Client: A methionine on one of the target's helices stands out in this site, with both contacting helices of my 88-residue minibinder gathered around it. The target is a Steroidobacteraceae membrane protein, possibly just one domain.

Target: MAAFGADAISAKDFVKKAGEAGAAEVAMGKLGAEKATNADVKAFAQKMVTDHTKANKELMAAAKSKGLEVPTEPGLMHKGMKEKFEHQAADNDFNEDFMEQMVKDHEAAVELFQTAANDTTLDPELRALAKKTLPTLQQHLADARKLEAKFDDKE

Starting binder: QKNKKKELDEKFKGFVLLVKKELEKKKEDEDEDEIAEKALEKFENFRKEISNILYISDEQFKKLKTKLENIINNFFKKRKEKRKKRKQ

A model of the two together, with the target as the first chain:
């Protein structure tokens, strides 16, 4: 029996990727809440802090029962993107670029959690957590896309 | 058609800013070769992370690595120039 293809995800890989992404969303949410100049973007960023902080706690609890470590910091790629936004002027381009990044991040998160939710070989508790969390991520993605579209219309 | 090159360039720019921030924290008496080696180790980890979402050819990787090396060398060159002015 050969190893599973790229569509399978181990519990360790899921927890690592979900933990790093969740830490990134809280950090970016705090940045957006303080730096964005558009009221709707600030409100979205605040929601990211609230919802992802809750989701991260649930992931940590589930992972702890499995003896798996959850990263509490973003990966290098996300840390770099946060530095980019910190160095950017606090103007309307920031608002637009921030929402574009939120769309990309949530597209990746939805894909990750859909993979986990559909993988019948994944630990049942982690799979159930992925299924539970997915609707929230999908709502975040939909909201981010609506906000991003508002900035595109001005061009 | 919205190309992956734009995404790679944006993520690399962010990584460079992260490296520059860390370089600014280093003391003048720290080993420059060791600092550069650690920064290049982080670049290898950055490559691994971004390879999960983007294909990076060996040629692209080499070009980005060379850009990073030049940035690090320029930082140390400027630091050395400032030391000479203070001693004059």
């Amino acid at each position: 029996m050969a190893a599973f293809g790229a569509d399978a995800i181990s519990a360790k890989d899921f927890v690592k990727k979900a933990g790093e992404a969740g830490a990134a969303e809280v950090a970016m949410g705090k940045l957006g809440a303080e730096k964005a100049t558009n009221a709707d973007v600030k409100a979205f960023a605040q929601k990211m802090v609230t919802d992802h902080t809750k989701a991260n706690k649930e992931l940590m609890a589930a992972a702890k029962s499995k003896g798996l470590e959850v990263p509490t910091e973003p990966g290098l790629m996300h840390k770099g993107m946060k530095e980019k936004f910190e160095h950017q002027a606090a103007d309307n381009d920031f608002n637009e670029d921030f929402m574009e990044q939120m769309v990309k991040d949530h597209e990746a998160a939805v894909e990750l959690f859909q993979t986990a939710a559909n993988d019948t070989t994944l630990d049942p508790e982690l799979r159930a957590l992925a299924k539970k969390t997915l609707p929230t991520l999908q709502q975040h993605l939909a909201d981010a896309r609506k906000l991003e579209a508002k900035f595109d219309d001005k061009e | 058609q919205k190309n992956k090159k734009k995404e790679l360039d944006e993520k690399f720019k962010g990584f460079v800013l992260l490296v520059k921030k860390e370089l600014e924290k280093k003391k003048e008496d720290e080993d420059e070769d060791e600092i550069a080696e650690k920064a290049l180790e982080k670049f290898e980890n950055f490559r691994k992370e971004i390879s999960n979402i983007l294909y990076i050819s060996d040629e692209q990787f080499k070009k980005l690595k060379t850009k990073l090396e030049n940035i690090i060398n320029n930082f140390f060159k400027k630091r050395k120039e400032k030391r000479k002015k203070r001693k004059q």

Consultant: That is the target's Met77. The structures and binding effects here are computed, not measured, and may be mistaken. Each round is compared with the reference, the best design so far.

Client: The binder's Lys11 rests on Met77. Does changing lysine 11 to tyrosine gain or lose affinity?

Consultant: It gains a great deal in the prediction and becomes the reference. Tyr11 touches both Met77 and the target's Met81, probably because a broad ring covers these greasy side chains better than lysine does.

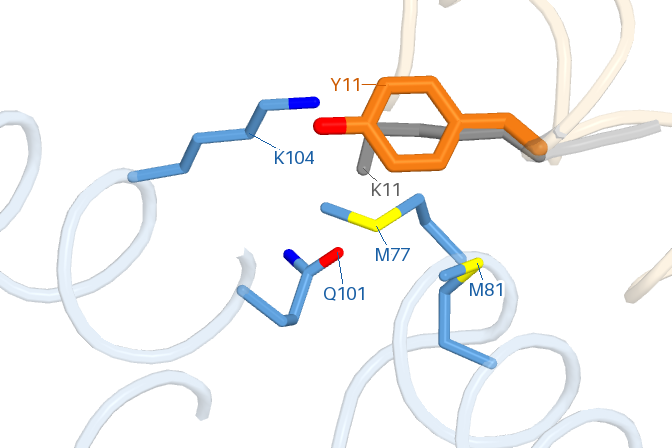
Lysine 11 to tyrosine near Met77 and Met81, with the old side chain gray, the new one orange and target residues blue. Each close-up shows one of several predicted models, with close polar atoms joined by dashes; some don't hold up in repeat predictions, and the text doesn't count them.

Client: The binder's Ile50 also meets Met77. Would isoleucine 50 to valine raise or lower binding?

Consultant: Lower it, the prediction says, so Ile50 stays. Valine still reaches Met77, perhaps less snugly, and the binder's Glu49 now lies near the target's like-charged Glu20.

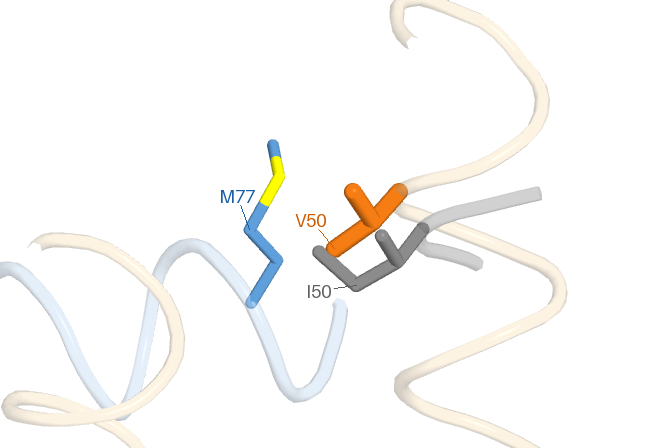
Isoleucine 50 to valine beside Met77.

Client: Our Tyr11 spans Met77 and Met81. My colleague thinks tyrosine 11 to leucine binds more poorly. Is that true?

Consultant: No, predicted binding is comparable, and we keep tyrosine. Leucine touches both methionines too, suggesting that hydrophobic coverage matters more than aromaticity.

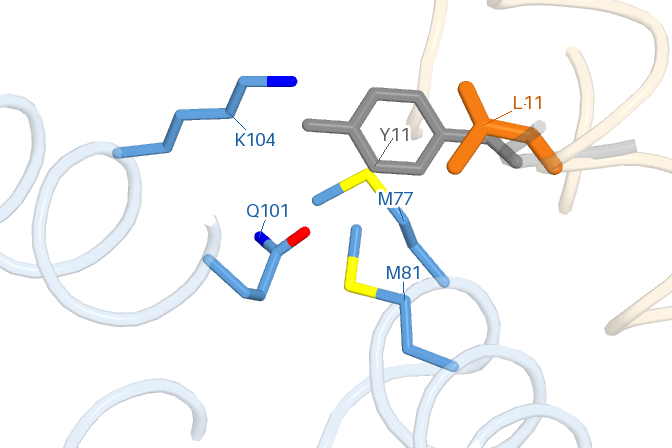
Tyrosine 11 to leucine near Met77 and Met81.

Client: Our Leu17 lies against the target's Glu83, Lys84 and His87. Would leucine 17 to asparagine mature affinity?

Consultant: No, it erodes predicted affinity severely, leaving no reliable binding arrangement. Those target residues are polar, but their carbon stems and ring probably offer a surface better suited to leucine.

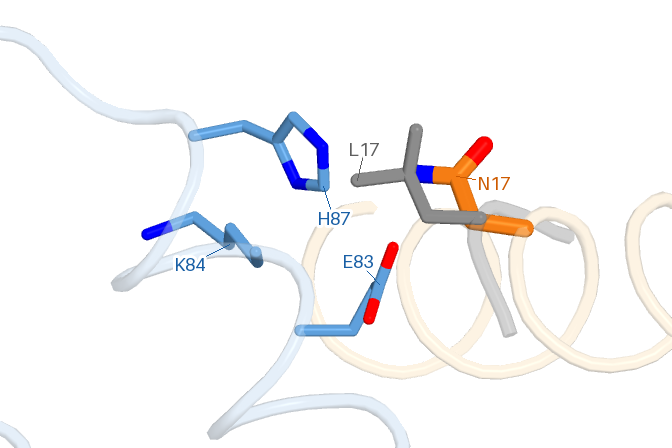
Leucine 17 to asparagine by Glu83, Lys84 and His87.

Client: Our Glu7 grazes the target's Lys104, and our Phe15 its Gly80. Does glutamate 7 to aspartate with phenylalanine 15 to tryptophan gain or lose affinity?

Consultant: The pair is predicted to lose affinity. Asp7 forms a salt bridge with Lys104 and Trp15 meets the target's Leu76, so the contacts don't explain the loss.

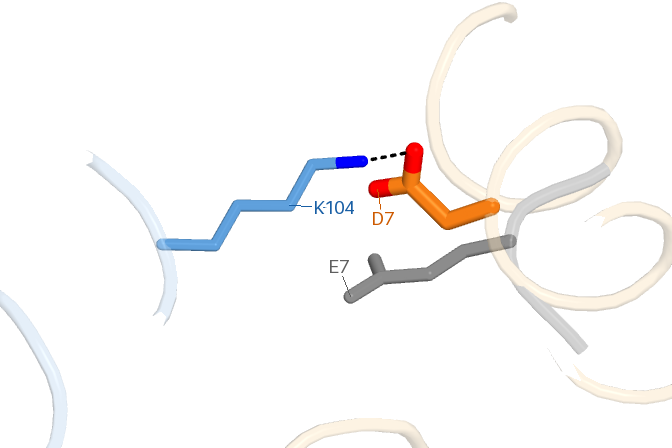
Glutamate 7 to aspartate beside Lys104.

Client: With Glu7 still skimming Lys104 and Ile50 on Met77, would glutamate 7 to glycine plus isoleucine 50 to proline raise or lower binding?

Consultant: Lower it sharply, by the prediction, and the binder's placement becomes uncertain. Glycine and proline both tend to destabilize helices, so either could be responsible.

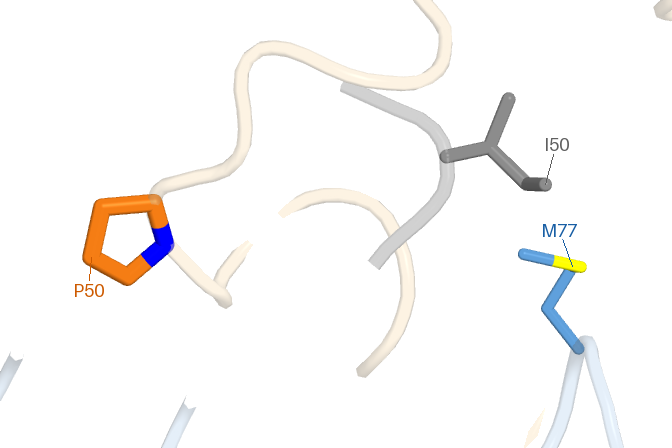
Isoleucine 50 to proline near Met77, with the variant overlaid on the reference's pose.

Client: Our Lys21 leans on Glu83 and forms a salt bridge with it. Is my colleague right that lysine 21 to phenylalanine weakens binding?

Consultant: Yes, it is predicted to be far weaker, with no dependable pose. Phenylalanine cannot pair with the target's negative charge, which probably costs an anchor.

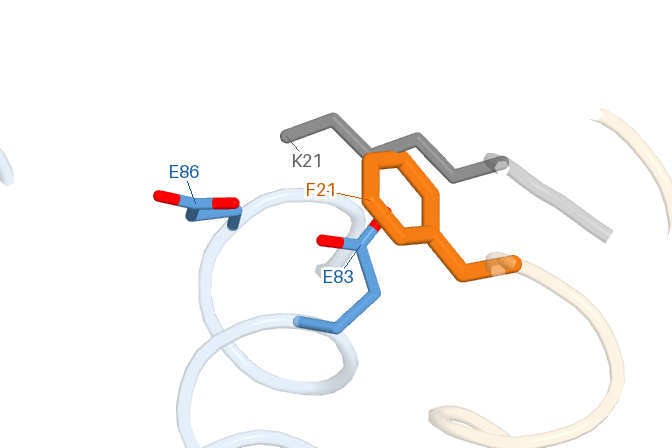
Lysine 21 to phenylalanine near Glu83 and Glu86.

Client: Our Leu18 touches the target's Lys79 and Glu83. Is leucine 18 to tyrosine an affinity-maturing mutation?

Consultant: Yes, predicted affinity improves, and this becomes the reference. Tyr18 keeps Lys79 and trades Glu83 for Leu76, plausibly a better partner for its ring.

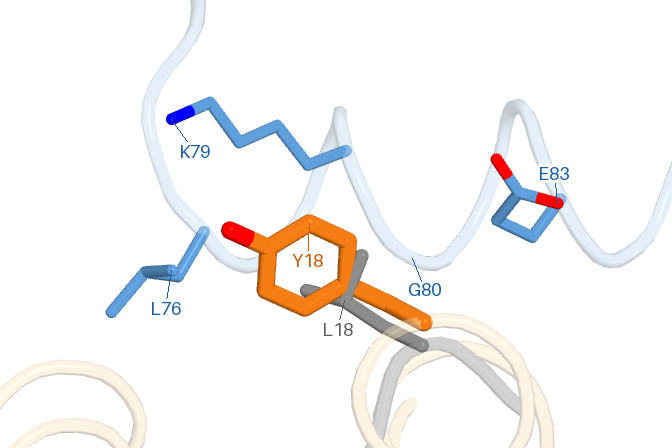
Leucine 18 to tyrosine among Leu76, Lys79, Gly80 and Glu83.

Client: Now Tyr11 covers the methionines, and Tyr18 covers Leu76 and Lys79. Does tyrosine 11 to phenylalanine with tyrosine 18 to arginine gain or lose affinity?

Consultant: It loses heavily in the prediction, and no convincing pose emerges. Since leucine serves at position 11, I suspect arginine's positive charge beside Lys79, but the mutations aren't tested separately.

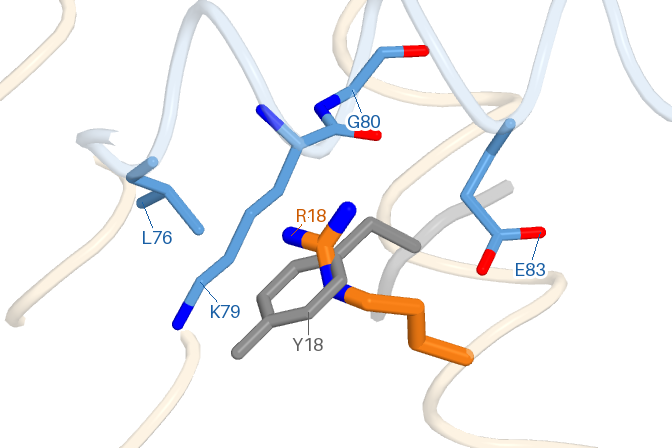
Tyrosine 18 to arginine near Leu76, Lys79, Gly80 and Glu83.

Client: Our Glu49 sits against the target's Gly75 and Leu76, and hydrogen-bonds to the backbone of Leu76 and Met77. Would glutamate 49 to histidine raise or lower binding?

Consultant: It is expected to lower it greatly. His49 touches only Met77, although our Phe15 picks up Leu76. The lost hydrogen bonds are the likely cause, since a carboxylate suits exposed backbone NH groups near the start of a helix.

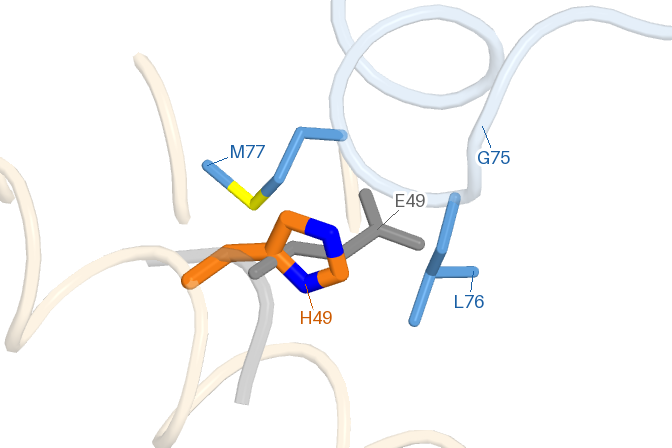
Glutamate 49 to histidine by Gly75, Leu76 and Met77.

Client: Phe15 brushes Gly80, and Ile50 contacts Met77. My colleague expects poorer binding from phenylalanine 15 to leucine with isoleucine 50 to threonine. Do you agree?

Consultant: Yes, predicted binding is much poorer, with no trustworthy pose. Threonine brings a polar group to the methionine, while leucine might loosen the binder's own packing. Either may contribute.

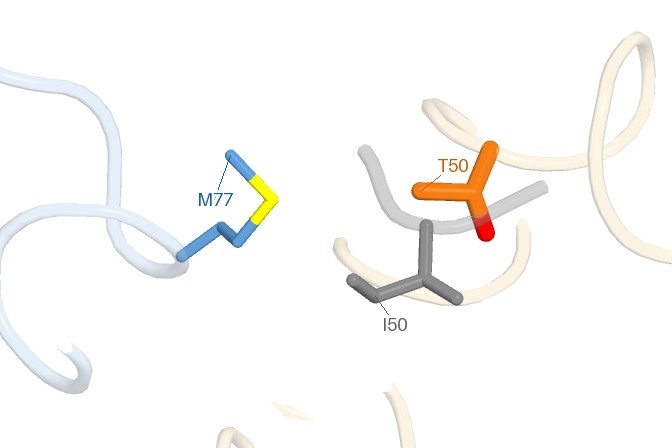
Isoleucine 50 to threonine near Met77, with the variant superimposed on the reference's pose.

Client: Our Phe46 touches Met77, while our Asn52 has no lasting target contact. Would phenylalanine 46 to tryptophan with asparagine 52 to glutamate mature affinity?

Consultant: Yes, computed affinity rises, and both mutations enter the reference. Trp46 lies on Leu76, and Glu52 forms a salt bridge with the target's Lys17. Hydrophobic packing and charge pairing could both help, so neither gets sole credit.

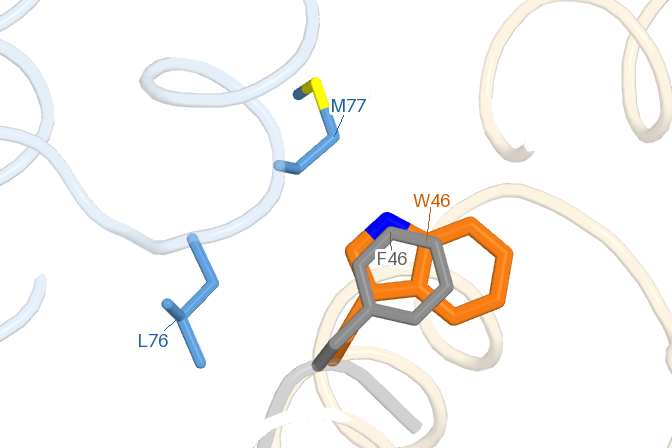
Phenylalanine 46 to tryptophan near Leu76 and Met77.

Client: Our Glu10 skims Met81 and Lys84, and our Gly14 skims Gly80, Glu83 and Lys84. Does glutamate 10 to asparagine with glycine 14 to alanine gain or lose affinity?

Consultant: Neither; predicted affinity is conserved, and the reference stands. Asn10 makes no sustained contact, while Ala14 settles against Gly80 and Met81. A small loss and gain might cancel, or both might be neutral.

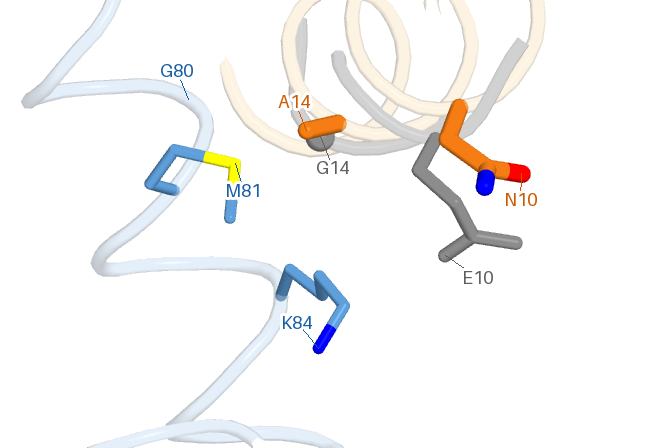
Glycine 14 to alanine and glutamate 10 to asparagine near Gly80, Met81 and Lys84.

Client: Would glycine 14 to alanine alone, at that same lightly touching spot, raise or lower binding?

Consultant: Neither; binding is expected to stay about level, so Gly14 remains. The methyl again meets Gly80 and Met81, apparently fitting without adding much. That suggests the position 10 mutation also matters little.

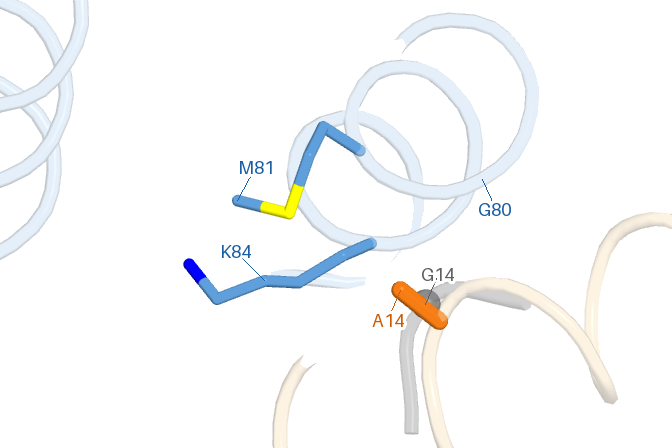
Glycine 14 to alanine near Gly80, Met81 and Lys84.

Client: Glu49 holds the Leu76 and Met77 backbone but sits near Glu20. Is glutamate 49 to serine a poorer binder, as my colleague thinks?

Consultant: Yes, far poorer in the prediction. Serine only grazes Met77 and, like histidine, loses the backbone hydrogen bonds. These seem to outweigh any repulsion from Glu20.

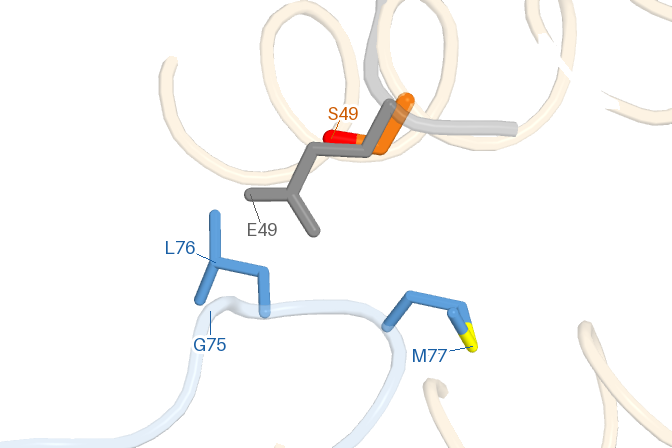
Glutamate 49 to serine by Gly75, Leu76 and Met77.

Client: Tyr11 lies on the methionines, and Glu52 pairs with the target's Lys17. Would tyrosine 11 to glutamate with glutamate 52 to glutamine mature affinity?

Consultant: No, predicted affinity erodes. Glu11 hardly reaches Met77, and Gln52 hardly reaches Lys17. Our Trp46, Glu49 and Ile53 gain contact with Met77, apparently too little to offset the lost hydrophobic cover and salt bridge together.

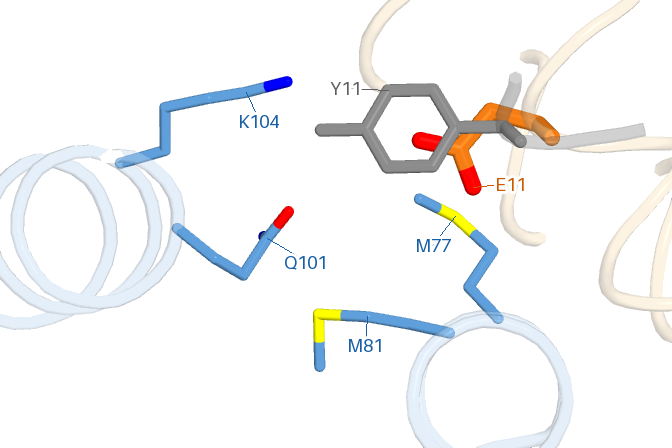
Tyrosine 11 to glutamate near Met77 and Met81.

Client: Our Leu17 still meets Glu83, Lys84 and His87. Does leucine 17 to valine gain or lose affinity?

Consultant: The predicted loss is large. Valine keeps Glu83 and His87 but misses Lys84. Taken with asparagine, this suggests the position needs leucine's reach and shape as well as its hydrophobicity.

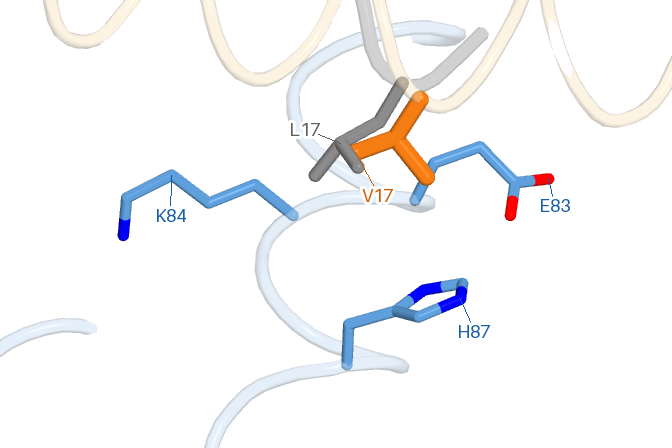
Leucine 17 to valine by Glu83, Lys84 and His87.

Client: Our Lys13 has no regular target contact, and Ile50 is on Met77. Would lysine 13 to glutamate with isoleucine 50 to valine raise or lower binding?

Consultant: Neither; predicted binding is about unchanged, so the reference holds. Glu13 stays clear of the target, Val50 touches Met77, and our Ile53 joins it. That may compensate for valine's earlier cost, but both the reference and the accompanying mutation differ this time.

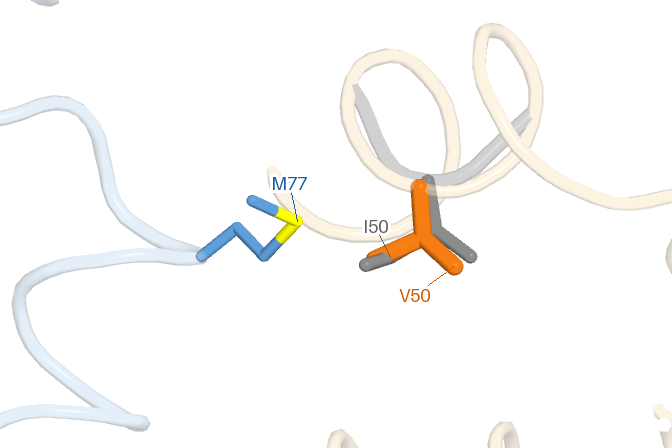
Isoleucine 50 to valine next to Met77.

Client: Which design comes out best overall?

Consultant: The one combining lysine 11 to tyrosine, leucine 18 to tyrosine, phenylalanine 46 to tryptophan and asparagine 52 to glutamate. It is predicted to bind far better than the start, with a confidently modelled interface.

Final binder: QKNKKKELDEYFKGFVLYVKKELEKKKEDEDEDEIAEKALEKFENWRKEISEILYISDEQFKKLKTKLENIINNFFKKRKEKRKKRKQ

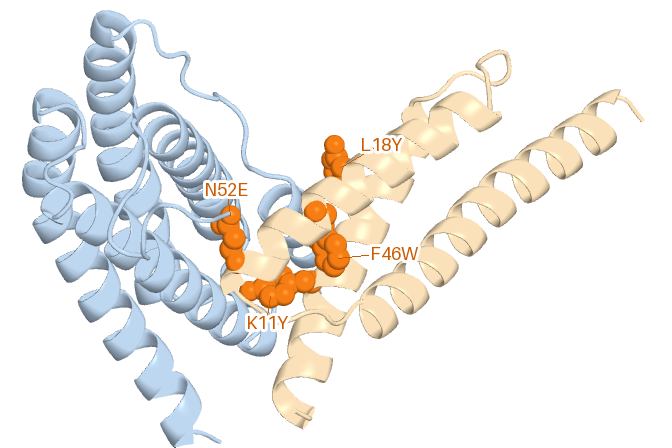
The final complex, with the target pale blue, the binder pale orange and side chains that differ from the start as orange spheres.

Client: So what does this target want from a binder?

Consultant: The predictions favor hydrophobic cover over its Leu76, Met77 and Met81. On the binder, that means tyrosine or leucine at 11, tyrosine at 18, tryptophan at 46 and preferably isoleucine at 50. They also favor Leu17 against the target's Glu83, Lys84 and His87, Lys21 paired with Glu83, and Glu49 bonded to the backbone of Leu76 and Met77.

At the edges, the binder's Glu7 and Glu52 pair with the target's Lys104 and Lys17, though their individual worth is untested. Binder positions 10 and 14 appear to tolerate modest changes.

The predictions argue against shortening Leu17 or replacing Lys21 or Glu49. Less firmly, since these mutations come in pairs, they discourage charge at 11 or 18, a polar residue at 50 and helix breakers in the contacting helices.